Scientist: What surface does this antibody Fv cover on its target, a bacterial YdhG-like domain-containing protein?

The target sequence is MPSTVEEYLESLPEDRRGIVSELRRVILDNLPEGYEEGFQYGMIGYYIPLQRYPATYNKQALSYVALASQKNHLSLYLMGVYANPGGEVEFRDRWAATGKKLDMGKSCVRFRKLEDLPLDLIAETVAGVSVDDYIARYESSRSR

The starting binder is VH: QITLKESGPTLVKPTQTLTLTCTFSGFSLDDVFQIASWIRQPPGKALEWLASITVNDQKKYNPSLKSRLTVTKDTSKNQVVLTMTNMDPVDTATYYCARLDEFPNFYWGQGTLVTVSS VL: DIQMTQSPSSLSTSVGDRVTITCRASQDIGTYLAWYQQKPGKAPKLLIYDATRLQSGVASRFSGSGSGTDFTFTISSLQPEDVATYFCQQYDDLHWTFGQGTKLEIK

Modelled complex:
Amino acid sequence: MPSTVEEYLESLPEDRRGIVSELRRVILDNLPEGYEEGFQYGMIGYYIPLQRYPATYNKQALSYVALASQKNHLSLYLMGVYANPGGEVEFRDRWAATGKKLDMGKSCVRFRKLEDLPLDLIAETVAGVSVDDYIARYESSRSR
Amino acid sequence: QITLKESGPTLVKPTQTLTLTCTFSGFSLDDVFQIASWIRQPPGKALEWLASITVNDQKKYNPSLKSRLTVTKDTSKNQVVLTMTNMDPVDTATYYCARLDEFPNFYWGQGTLVTVSS
Amino acid sequence: DIQMTQSPSSLSTSVGDRVTITCRASQDIGTYLAWYQQKPGKAPKLLIYDATRLQSGVASRFSGSGSGTDFTFTISSLQPEDVATYFCQQYDDLHWTFGQGTKLEIK
Repeated sequence: MPSTVEEYLESLPEDRRGIVSELRRVILDNLPEGYEEGFQYGMIGYYIPLQRYPATYNKQALSYVALASQKNHLSLYLMGVYANPGGEVEFRDRWAATGKKLDMGKSCVRFRKLEDLPLDLIAETVAGVSVDDYIARYESSRSR
Repeated sequence: QITLKESGPTLVKPTQTLTLTCTFSGFSLDDVFQIASWIRQPPGKALEWLASITVNDQKKYNPSLKSRLTVTKDTSKNQVVLTMTNMDPVDTATYYCARLDEFPNFYWGQGTLVTVSS
Repeated sequence: DIQMTQSPSSLSTSVGDRVTITCRASQDIGTYLAWYQQKPGKAPKLLIYDATRLQSGVASRFSGSGSGTDFTFTISSLQPEDVATYFCQQYDDLHWTFGQGTKLEIK
């Protein structure tokens, strides 16, 4: 199993490597300062390190974005859509306005090709929540 | 509807290995960030945490039982699996799987009674 | 690990009475504490999470308070269906730990 993002990319079939590499570039280009990239068990993750914010459920680093190539599809996790009340609904509505089909669980967007994704919307979504704002909203969701 | 269901043997002989499976229904294991946990409760006693596994495969085990426990997940089958070696009559308990996600939502399975008898 | 000390271990009281149960954590766990009701032969039922937040579908007579190390669970007016064992759980760490429980009975 690969242990770095670079090793992971090298392990992928050429078509999947191209898709993951391009989406990784979009994420990194738009990722607010303070999030870190890491690789673990089939996923490229973007998270707030515990050194920055340790007061989490189960001491698990707060995940913001994650990306993986699966057997039959690719998965993009966008936790930032839940940072604001109504954010998921707005995200789904903006996606529908592009005319592209959306295959999404609660926070996992499933897709097969880059053309399935509205990349401008993805970029905006990734850029949309600073580390400080994500922490504040995490803490707010725990209080009333 | 999100549900968790434990499955596996209900009777195990001492020294055998127990394998329990938690099957998630109503969503995919990879739909959200979550922690899946195994907990047991001996009859009439307190709950005891056994192991946890995260979506990014971080694993933690109860230190007093760590040498006997293995937790894994299979995203394609929507399952989390617990293996516990060298079973003993004192391990007779109801075994639960549970999950906690980032929202937070808590879900518990119904539990499965595992009896260890010689 | 984080030890949870719960008191009292048992309680016998009358319908309509106020019930108070406490948990103390061996270290600061913020508000990462849940309260459960468990009836014989049943899985635990979550009542309160994040120390104070009432789970959807749970009666408003149940409440929780506290933060840090000292936590309190209250039933404002005991009902016959509330006979059960109650316990707390911390989830500040992946190593979940549980209070030993309070067996609640009606006299």

Colleague: It covers a patch of strands, loops and helices rich in tyrosine, methionine and basic side chains. Structures and outcomes alike are computed, with each effect coming from a comparison of modelled interfaces rather than a measurement. H: and L: mark the binder's heavy and light chains, target residues have no prefix, and numbering is sequential along each chain.

At the start, H:Asp31 forms a salt bridge with Arg110, H:Phe33 lies against Met43, Tyr77 and Met79, and the light chain gathers around Tyr57, Asn58, Lys59 and Arg142.

Scientist: In the first round, are H:Gln58 to Glu and H:Pro104 to Lys tolerated without loss of affinity?

Colleague: No, predicted affinity is lost, so the start remains the baseline. H:Gln58 has no steady target contact, while H:Pro104 in CDR-H3 rests on Tyr57. Lysine may be unwelcome near this basic surface, but the variant cannot be placed reliably, so the cause is uncertain.

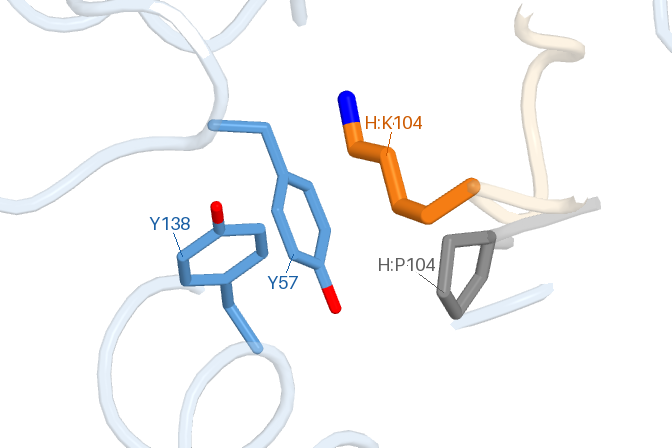
H:Pro104 to Lys is laid onto the earlier pose near Tyr57 and Tyr138, with the old side chain gray, the new one orange and target residues blue. In every panel, a dashed line is a polar contact in that particular model; a bond that most other predictions lack is treated as absent in the text.

Scientist: Is H:Asp31 to Trp with L:Thr31 to Asp harmful or helpful?

Colleague: Very harmful, the prediction suggests. Besides its salt bridge, H:Asp31 makes backbone hydrogen bonds to Ser107 and Cys108, and L:Thr31 hydrogen-bonds to Arg142. No trustworthy pose emerges, though a bulky, neutral tryptophan cannot keep the charge pair and might disturb the backbone pairing.

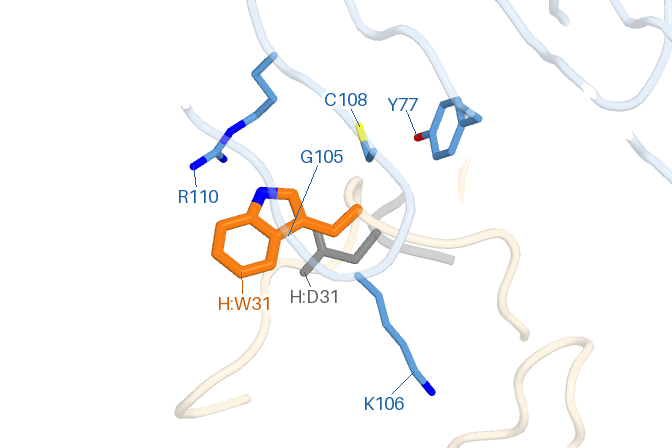
H:Asp31 to Trp is shown with Gly105, Lys106, Cys108 and Arg110.

Scientist: What's the binding verdict on H:Phe33 to Pro with H:Glu102 to Gln?

Colleague: Favorable: much stronger predicted binding, and both enter the baseline. Proline in CDR-H1 keeps the contacts with Met43, Tyr77 and Met79 and adds Tyr41, which H:Ile35 and H:Thr54 now also reach. In CDR-H3, the glutamate only skims the target, whereas glutamine settles against Leu62 and Ser63 and hydrogen-bonds to the Ser63 backbone, Tyr134 and, through its own backbone, Tyr138.

Some light-chain contacts go. A compact ring and a neutral amide plausibly let the heavy chain sit closer, but their contributions cannot be separated.

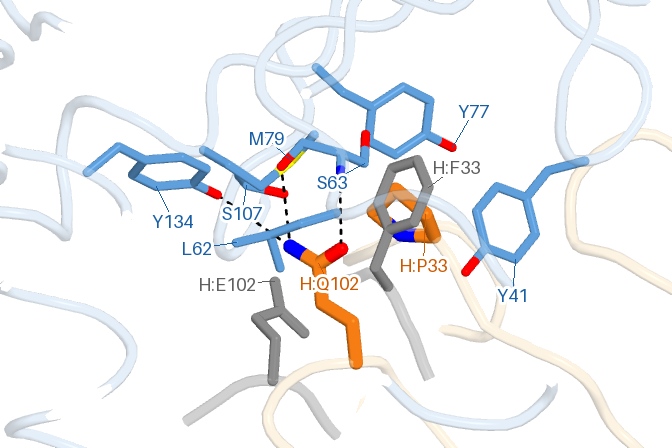
H:Phe33 to Pro and H:Glu102 to Gln appear with Tyr41, Ser63, Tyr77, Met79 and Tyr134.

Scientist: Are H:Phe103 to Glu and L:Ser56 to Glu tolerated?

Colleague: Yes, with predicted affinity about unchanged, though neither is carried forward. In this baseline H:Phe103 only grazes Tyr138 and Arg142, and its replacement is similarly peripheral. Either residue at L:56 just brushes Arg144, so there seems little to gain or lose.

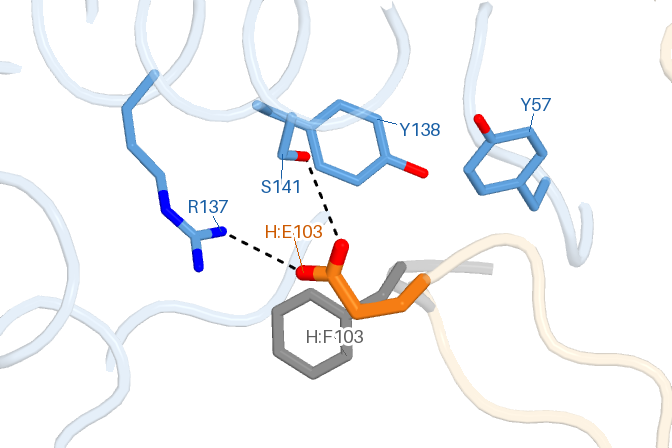
H:Phe103 to Glu is shown near Tyr57, Tyr138 and Ser141.

Scientist: Does H:Phe103 to Lys with L:Tyr49 to Arg help or harm?

Colleague: It harms modelled binding greatly. Lysine hardly engages the target. The framework residue L:Tyr49 gives up its packing against Tyr57, and arginine instead hydrogen-bonds to the Arg144 backbone. H:Asp31 also loses a backbone bond to Ser107. Lost aromatic packing and extra positive charge near target arginines could both contribute.

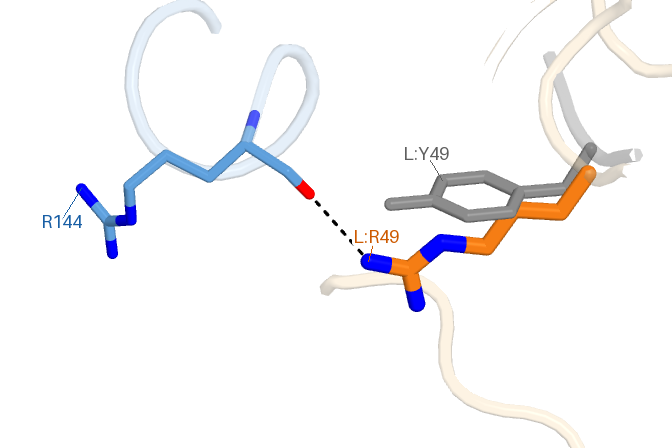
L:Tyr49 to Arg is shown by Arg144, with the old binder laid onto the new pose.

Scientist: What's the verdict on H:Thr54 to Trp with L:Ser56 to Trp?

Colleague: Unfavorable: weaker predicted binding. Tryptophan at H:54, in CDR-H2, still touches Tyr41 but lacks threonine's hydrogen bond to its backbone, and H:Asn56 loses its own backbone bond there. The other tryptophan leans on Arg144, which apparently does not compensate.

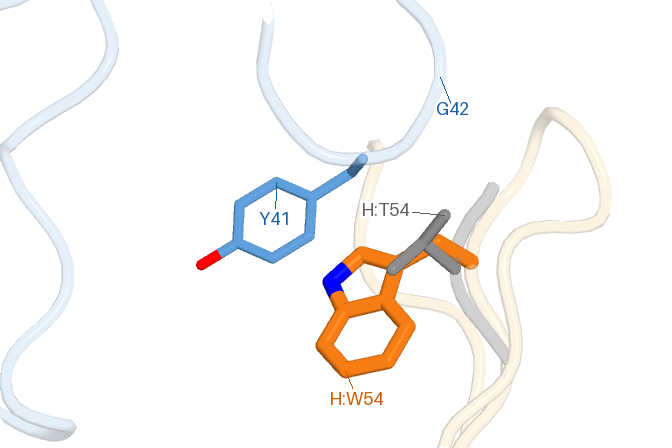
H:Thr54 to Trp appears beside Tyr41 and Gly42.

Scientist: Can the binder take H:Pro33 to Tyr and L:Asp92 to Glu without losing affinity?

Colleague: No, computed affinity falls sharply. In the baseline, proline nestles among Tyr41, Met43, Tyr77 and Met79, and L:Asp92 forms a salt bridge with Lys59. Tyrosine may crowd that hydrophobic site, while glutamate keeps the charge but lengthens the reach. The new pose is too uncertain to confirm either effect.

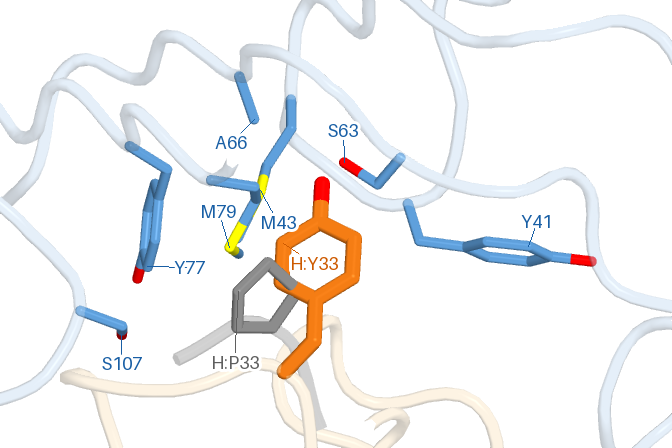
H:Pro33 to Tyr is shown among Tyr41, Met43, Tyr77 and Met79.

Scientist: Is H:Pro33 to Val with H:Asn56 to Gly harmful or helpful?

Colleague: Neither, by the prediction, and the baseline stands. Valine keeps proline's contacts except Met43. Glycine retains the backbone bond to Tyr41 but drops asparagine's contacts with Gly42 and Met43. This suggests that another small nonpolar residue can serve at H:33.

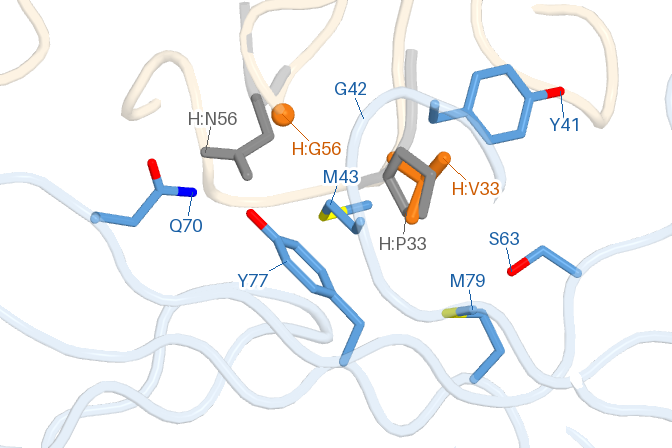
H:Pro33 to Val and H:Asn56 to Gly appear with Tyr41, Gly42, Met43 and Tyr77.

Scientist: How does binding fare with H:Asp30 to Ile and H:Thr54 to Met?

Colleague: Unfavorably: it is predicted to be much weaker. Isoleucine keeps the backbone bond to Tyr77 but replaces a salt bridge to Arg110 with simple packing. Methionine, like tryptophan earlier, loses the hydrogen bond to the Tyr41 backbone. That repetition hints that threonine's hydroxyl matters, although neither round isolates it.

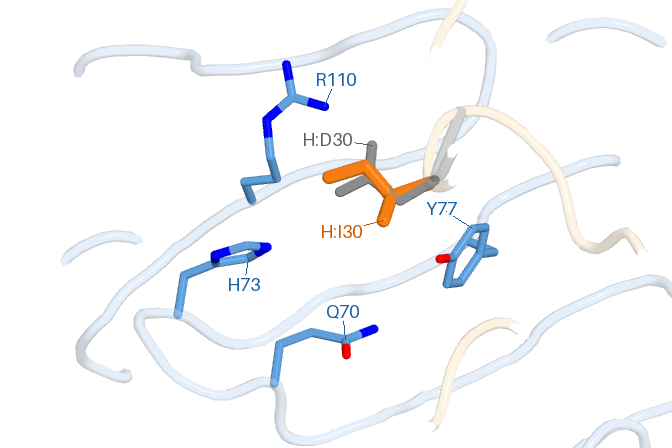
H:Asp30 to Ile is shown with Gln70, His73, Tyr77 and Arg110.

Scientist: Are H:Pro104 to Glu and L:Tyr91 to Leu tolerated?

Colleague: Yes, and predicted affinity even improves, so both join the baseline. Glutamate largely leaves proline's contact with Tyr57, and H:Asn105 now meets that ring. Leucine in CDR-L3 sits against Asn58 as tyrosine does. Negative charge may suit the basic surroundings, but the contacts do not clearly explain the gain.

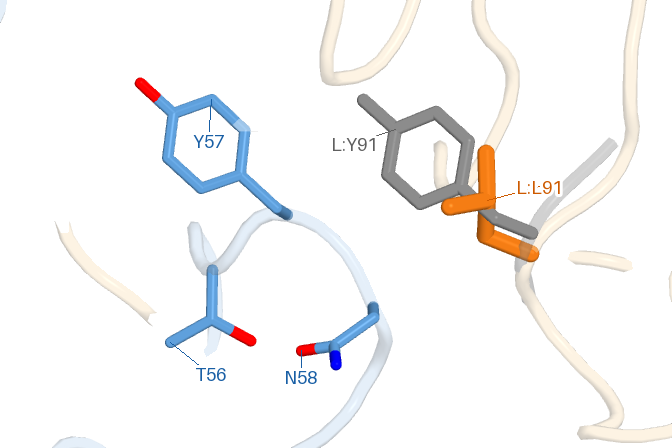
L:Tyr91 to Leu appears beside Thr56, Tyr57 and Asn58.

Scientist: Do H:Asp30 to Phe and H:Asp101 to Pro help or harm?

Colleague: Neither, in the model, so they are not kept. Phenylalanine loses the Arg110 salt bridge while preserving the backbone bond to Tyr77. Proline gains a backbone bond to Tyr57, which the aspartate scarcely reaches. The effects may cancel, or this salt bridge may be dispensable.

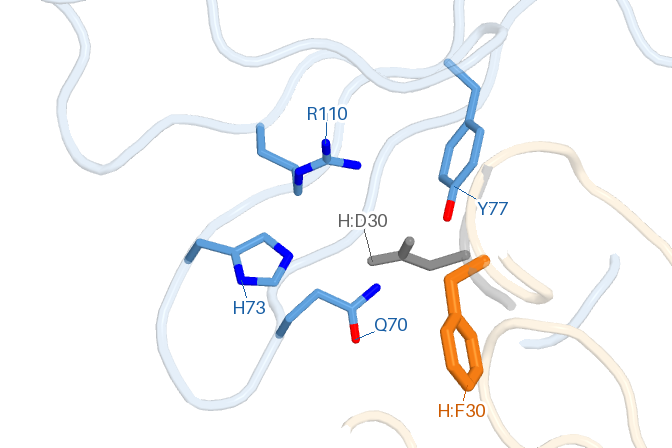
H:Asp30 to Phe is shown with Gln70, His73, Tyr77 and Arg110.

Scientist: What's the binding verdict on H:Val55 to Phe with H:Gln102 to Ser?

Colleague: Unfavorable: far weaker computed binding. Phenylalanine adds Tyr77 to valine's contact with Met43. Serine, however, loses glutamine's whole network with Leu62, Ser63, Tyr134 and Tyr138, probably because it is too short. CDR-H1 also sheds contacts, and either mutation could be responsible for that.

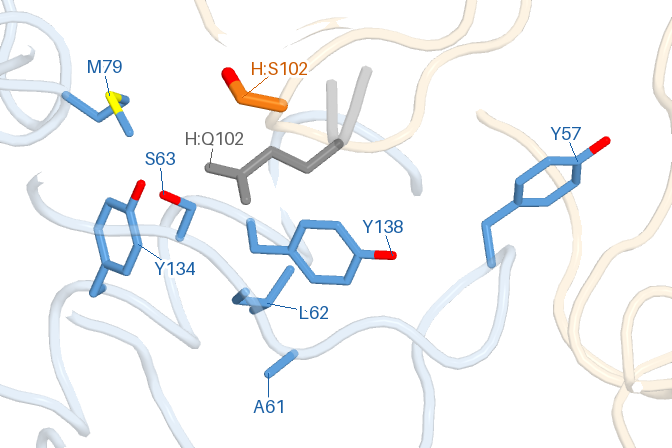
H:Gln102 to Ser appears with Leu62, Ser63, Met79, Tyr134 and Tyr138.

Scientist: Does affinity hold with H:Leu100 to Asp and H:Asn105 to Leu?

Colleague: Yes, it is even predicted to rise, and this becomes the baseline. Aspartate gives up leucine's contact with Asn58 but stays against Tyr57 and adds a hydrogen bond to it. H:Leu105 offers the same tyrosine a nonpolar surface in place of an amide, while H:Phe106 and the H:Asp101 backbone also engage it. Together they seem to satisfy both the polar and aromatic character of Tyr57.

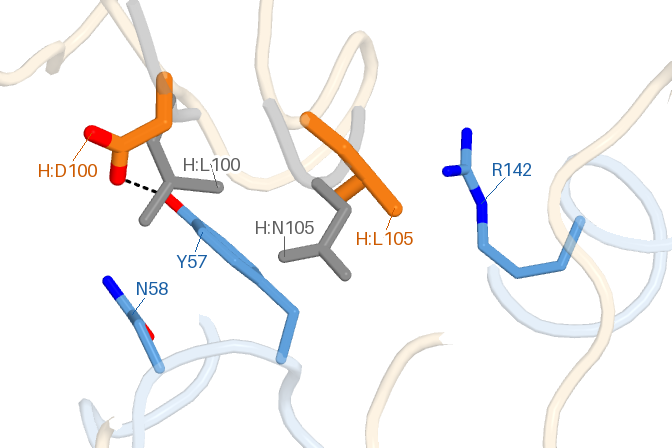
H:Leu100 to Asp and H:Asn105 to Leu are shown with Tyr57, Asn58 and Arg142.

Scientist: Is H:Asp100 to His with H:Leu105 to Ser harmful or helpful?

Colleague: Harmful, according to the model. Histidine rests on Asn58 and lacks the hydrogen bond to Tyr57, serine hardly reaches that ring, and H:Phe106 lets go of it too. Loosening the hold on Tyr57 is the likely cost, despite new contacts between L:Tyr49 and Arg142.

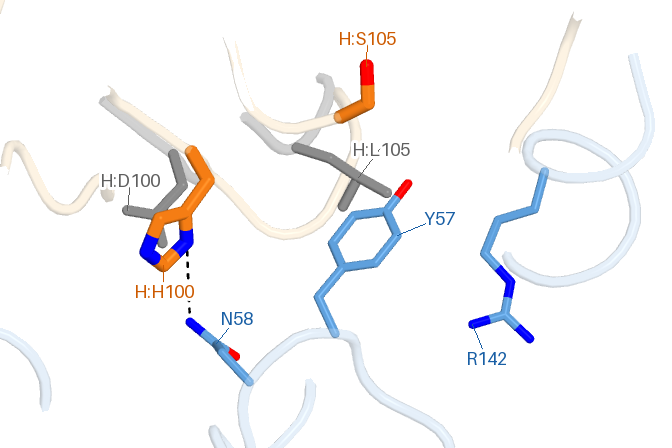
H:Asp100 to His and H:Leu105 to Ser appear with Tyr57, Asn58 and Arg142.

Scientist: And the verdict on H:Asp101 to Leu with H:Leu105 to Phe?

Colleague: Unfavorable: weaker expected binding. The backbone bond from H:101 to Tyr57 survives, and phenylalanine touches Arg142 as well as Tyr57, so local contacts do not explain the drop. Farther away, H:Phe27 loses Lys106 and H:Asp30 loses its salt bridge, perhaps reflecting a shift in how the binder sits.

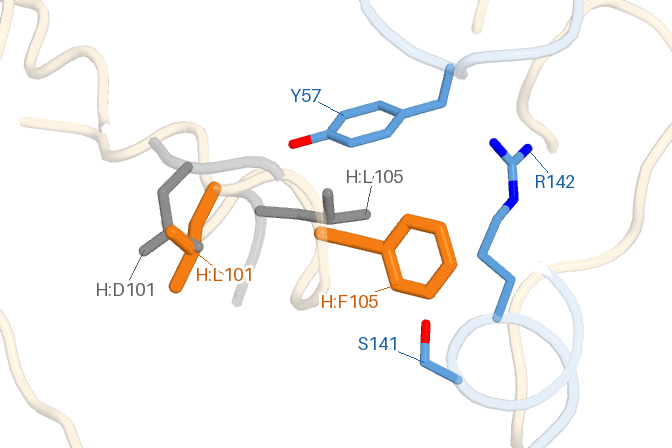
H:Leu105 to Phe and H:Asp101 to Leu are shown with Tyr57, Ser141 and Arg142.

Scientist: Are H:Val55 to Ile and H:Phe103 to Tyr tolerated?

Colleague: No, predicted affinity drops. Isoleucine keeps Met43 and adds Tyr77. In this baseline H:Phe103 lies against Met79 and Tyr138, with a backbone bond to Arg142. Tyrosine keeps Tyr138 and gains a hydrogen bond to Tyr134 but loses the other two contacts. That may be a poor exchange, or the extra bulk at H:55 may interfere.

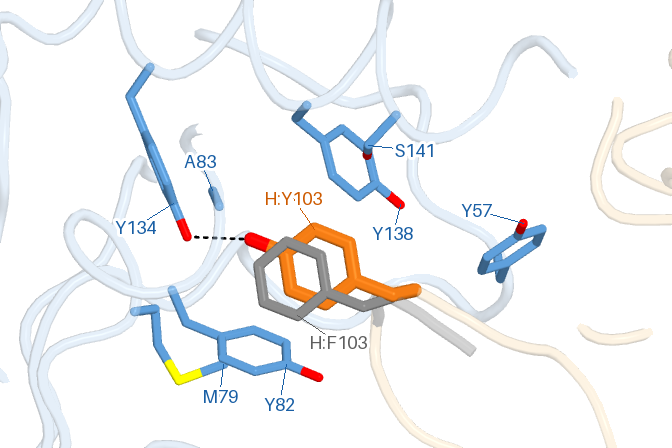
H:Phe103 to Tyr appears with Met79, Tyr134 and Tyr138.

Scientist: Which design comes out best overall?

Colleague: The one carrying H:Phe33 to Pro, H:Glu102 to Gln, H:Pro104 to Glu, L:Tyr91 to Leu, H:Leu100 to Asp and H:Asn105 to Leu. Its interface is confidently modelled, and its predicted binding is far stronger than the start's.

Its sequence is VH: QITLKESGPTLVKPTQTLTLTCTFSGFSLDDVPQIASWIRQPPGKALEWLASITVNDQKKYNPSLKSRLTVTKDTSKNQVVLTMTNMDPVDTATYYCARDDQFELFYWGQGTLVTVSS VL: DIQMTQSPSSLSTSVGDRVTITCRASQDIGTYLAWYQQKPGKAPKLLIYDATRLQSGVASRFSGSGSGTDFTFTISSLQPEDVATYFCQQLDDLHWTFGQGTKLEIK

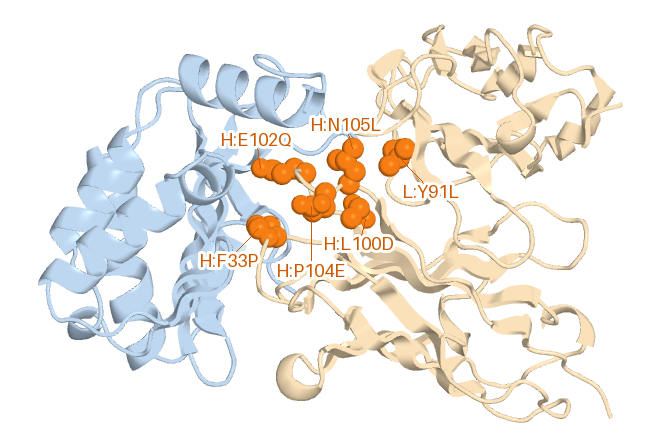
The whole final complex shows the target in pale blue and the binder in pale orange, with side chains that differ from the start as orange spheres.

Scientist: So what does this target want from a binder?

Colleague: Mutations come in pairs here, so preferences at single positions are inferences. The predictions favor a compact nonpolar residue at H:33, proline or valine, against Tyr41, Tyr77 and Met79, and glutamine at H:102, long enough to hydrogen-bond to Ser63 and Tyr134. Around Tyr57, they favor a small hydrogen-bond acceptor, H:Asp100, alongside hydrophobic packing from H:Leu105, H:Phe106 and L:Tyr49. They also favor keeping H:Thr54 on the Tyr41 backbone, H:Asp31 opposite Arg110 and L:Asp92 opposite Lys59.

They disfavor large aromatics at H:31 and H:33, extra bulk at H:54 and H:55, shortening H:102, and serine or phenylalanine at H:105. Added positive charge at H:103, H:104 or L:49 also looks best avoided on this basic surface.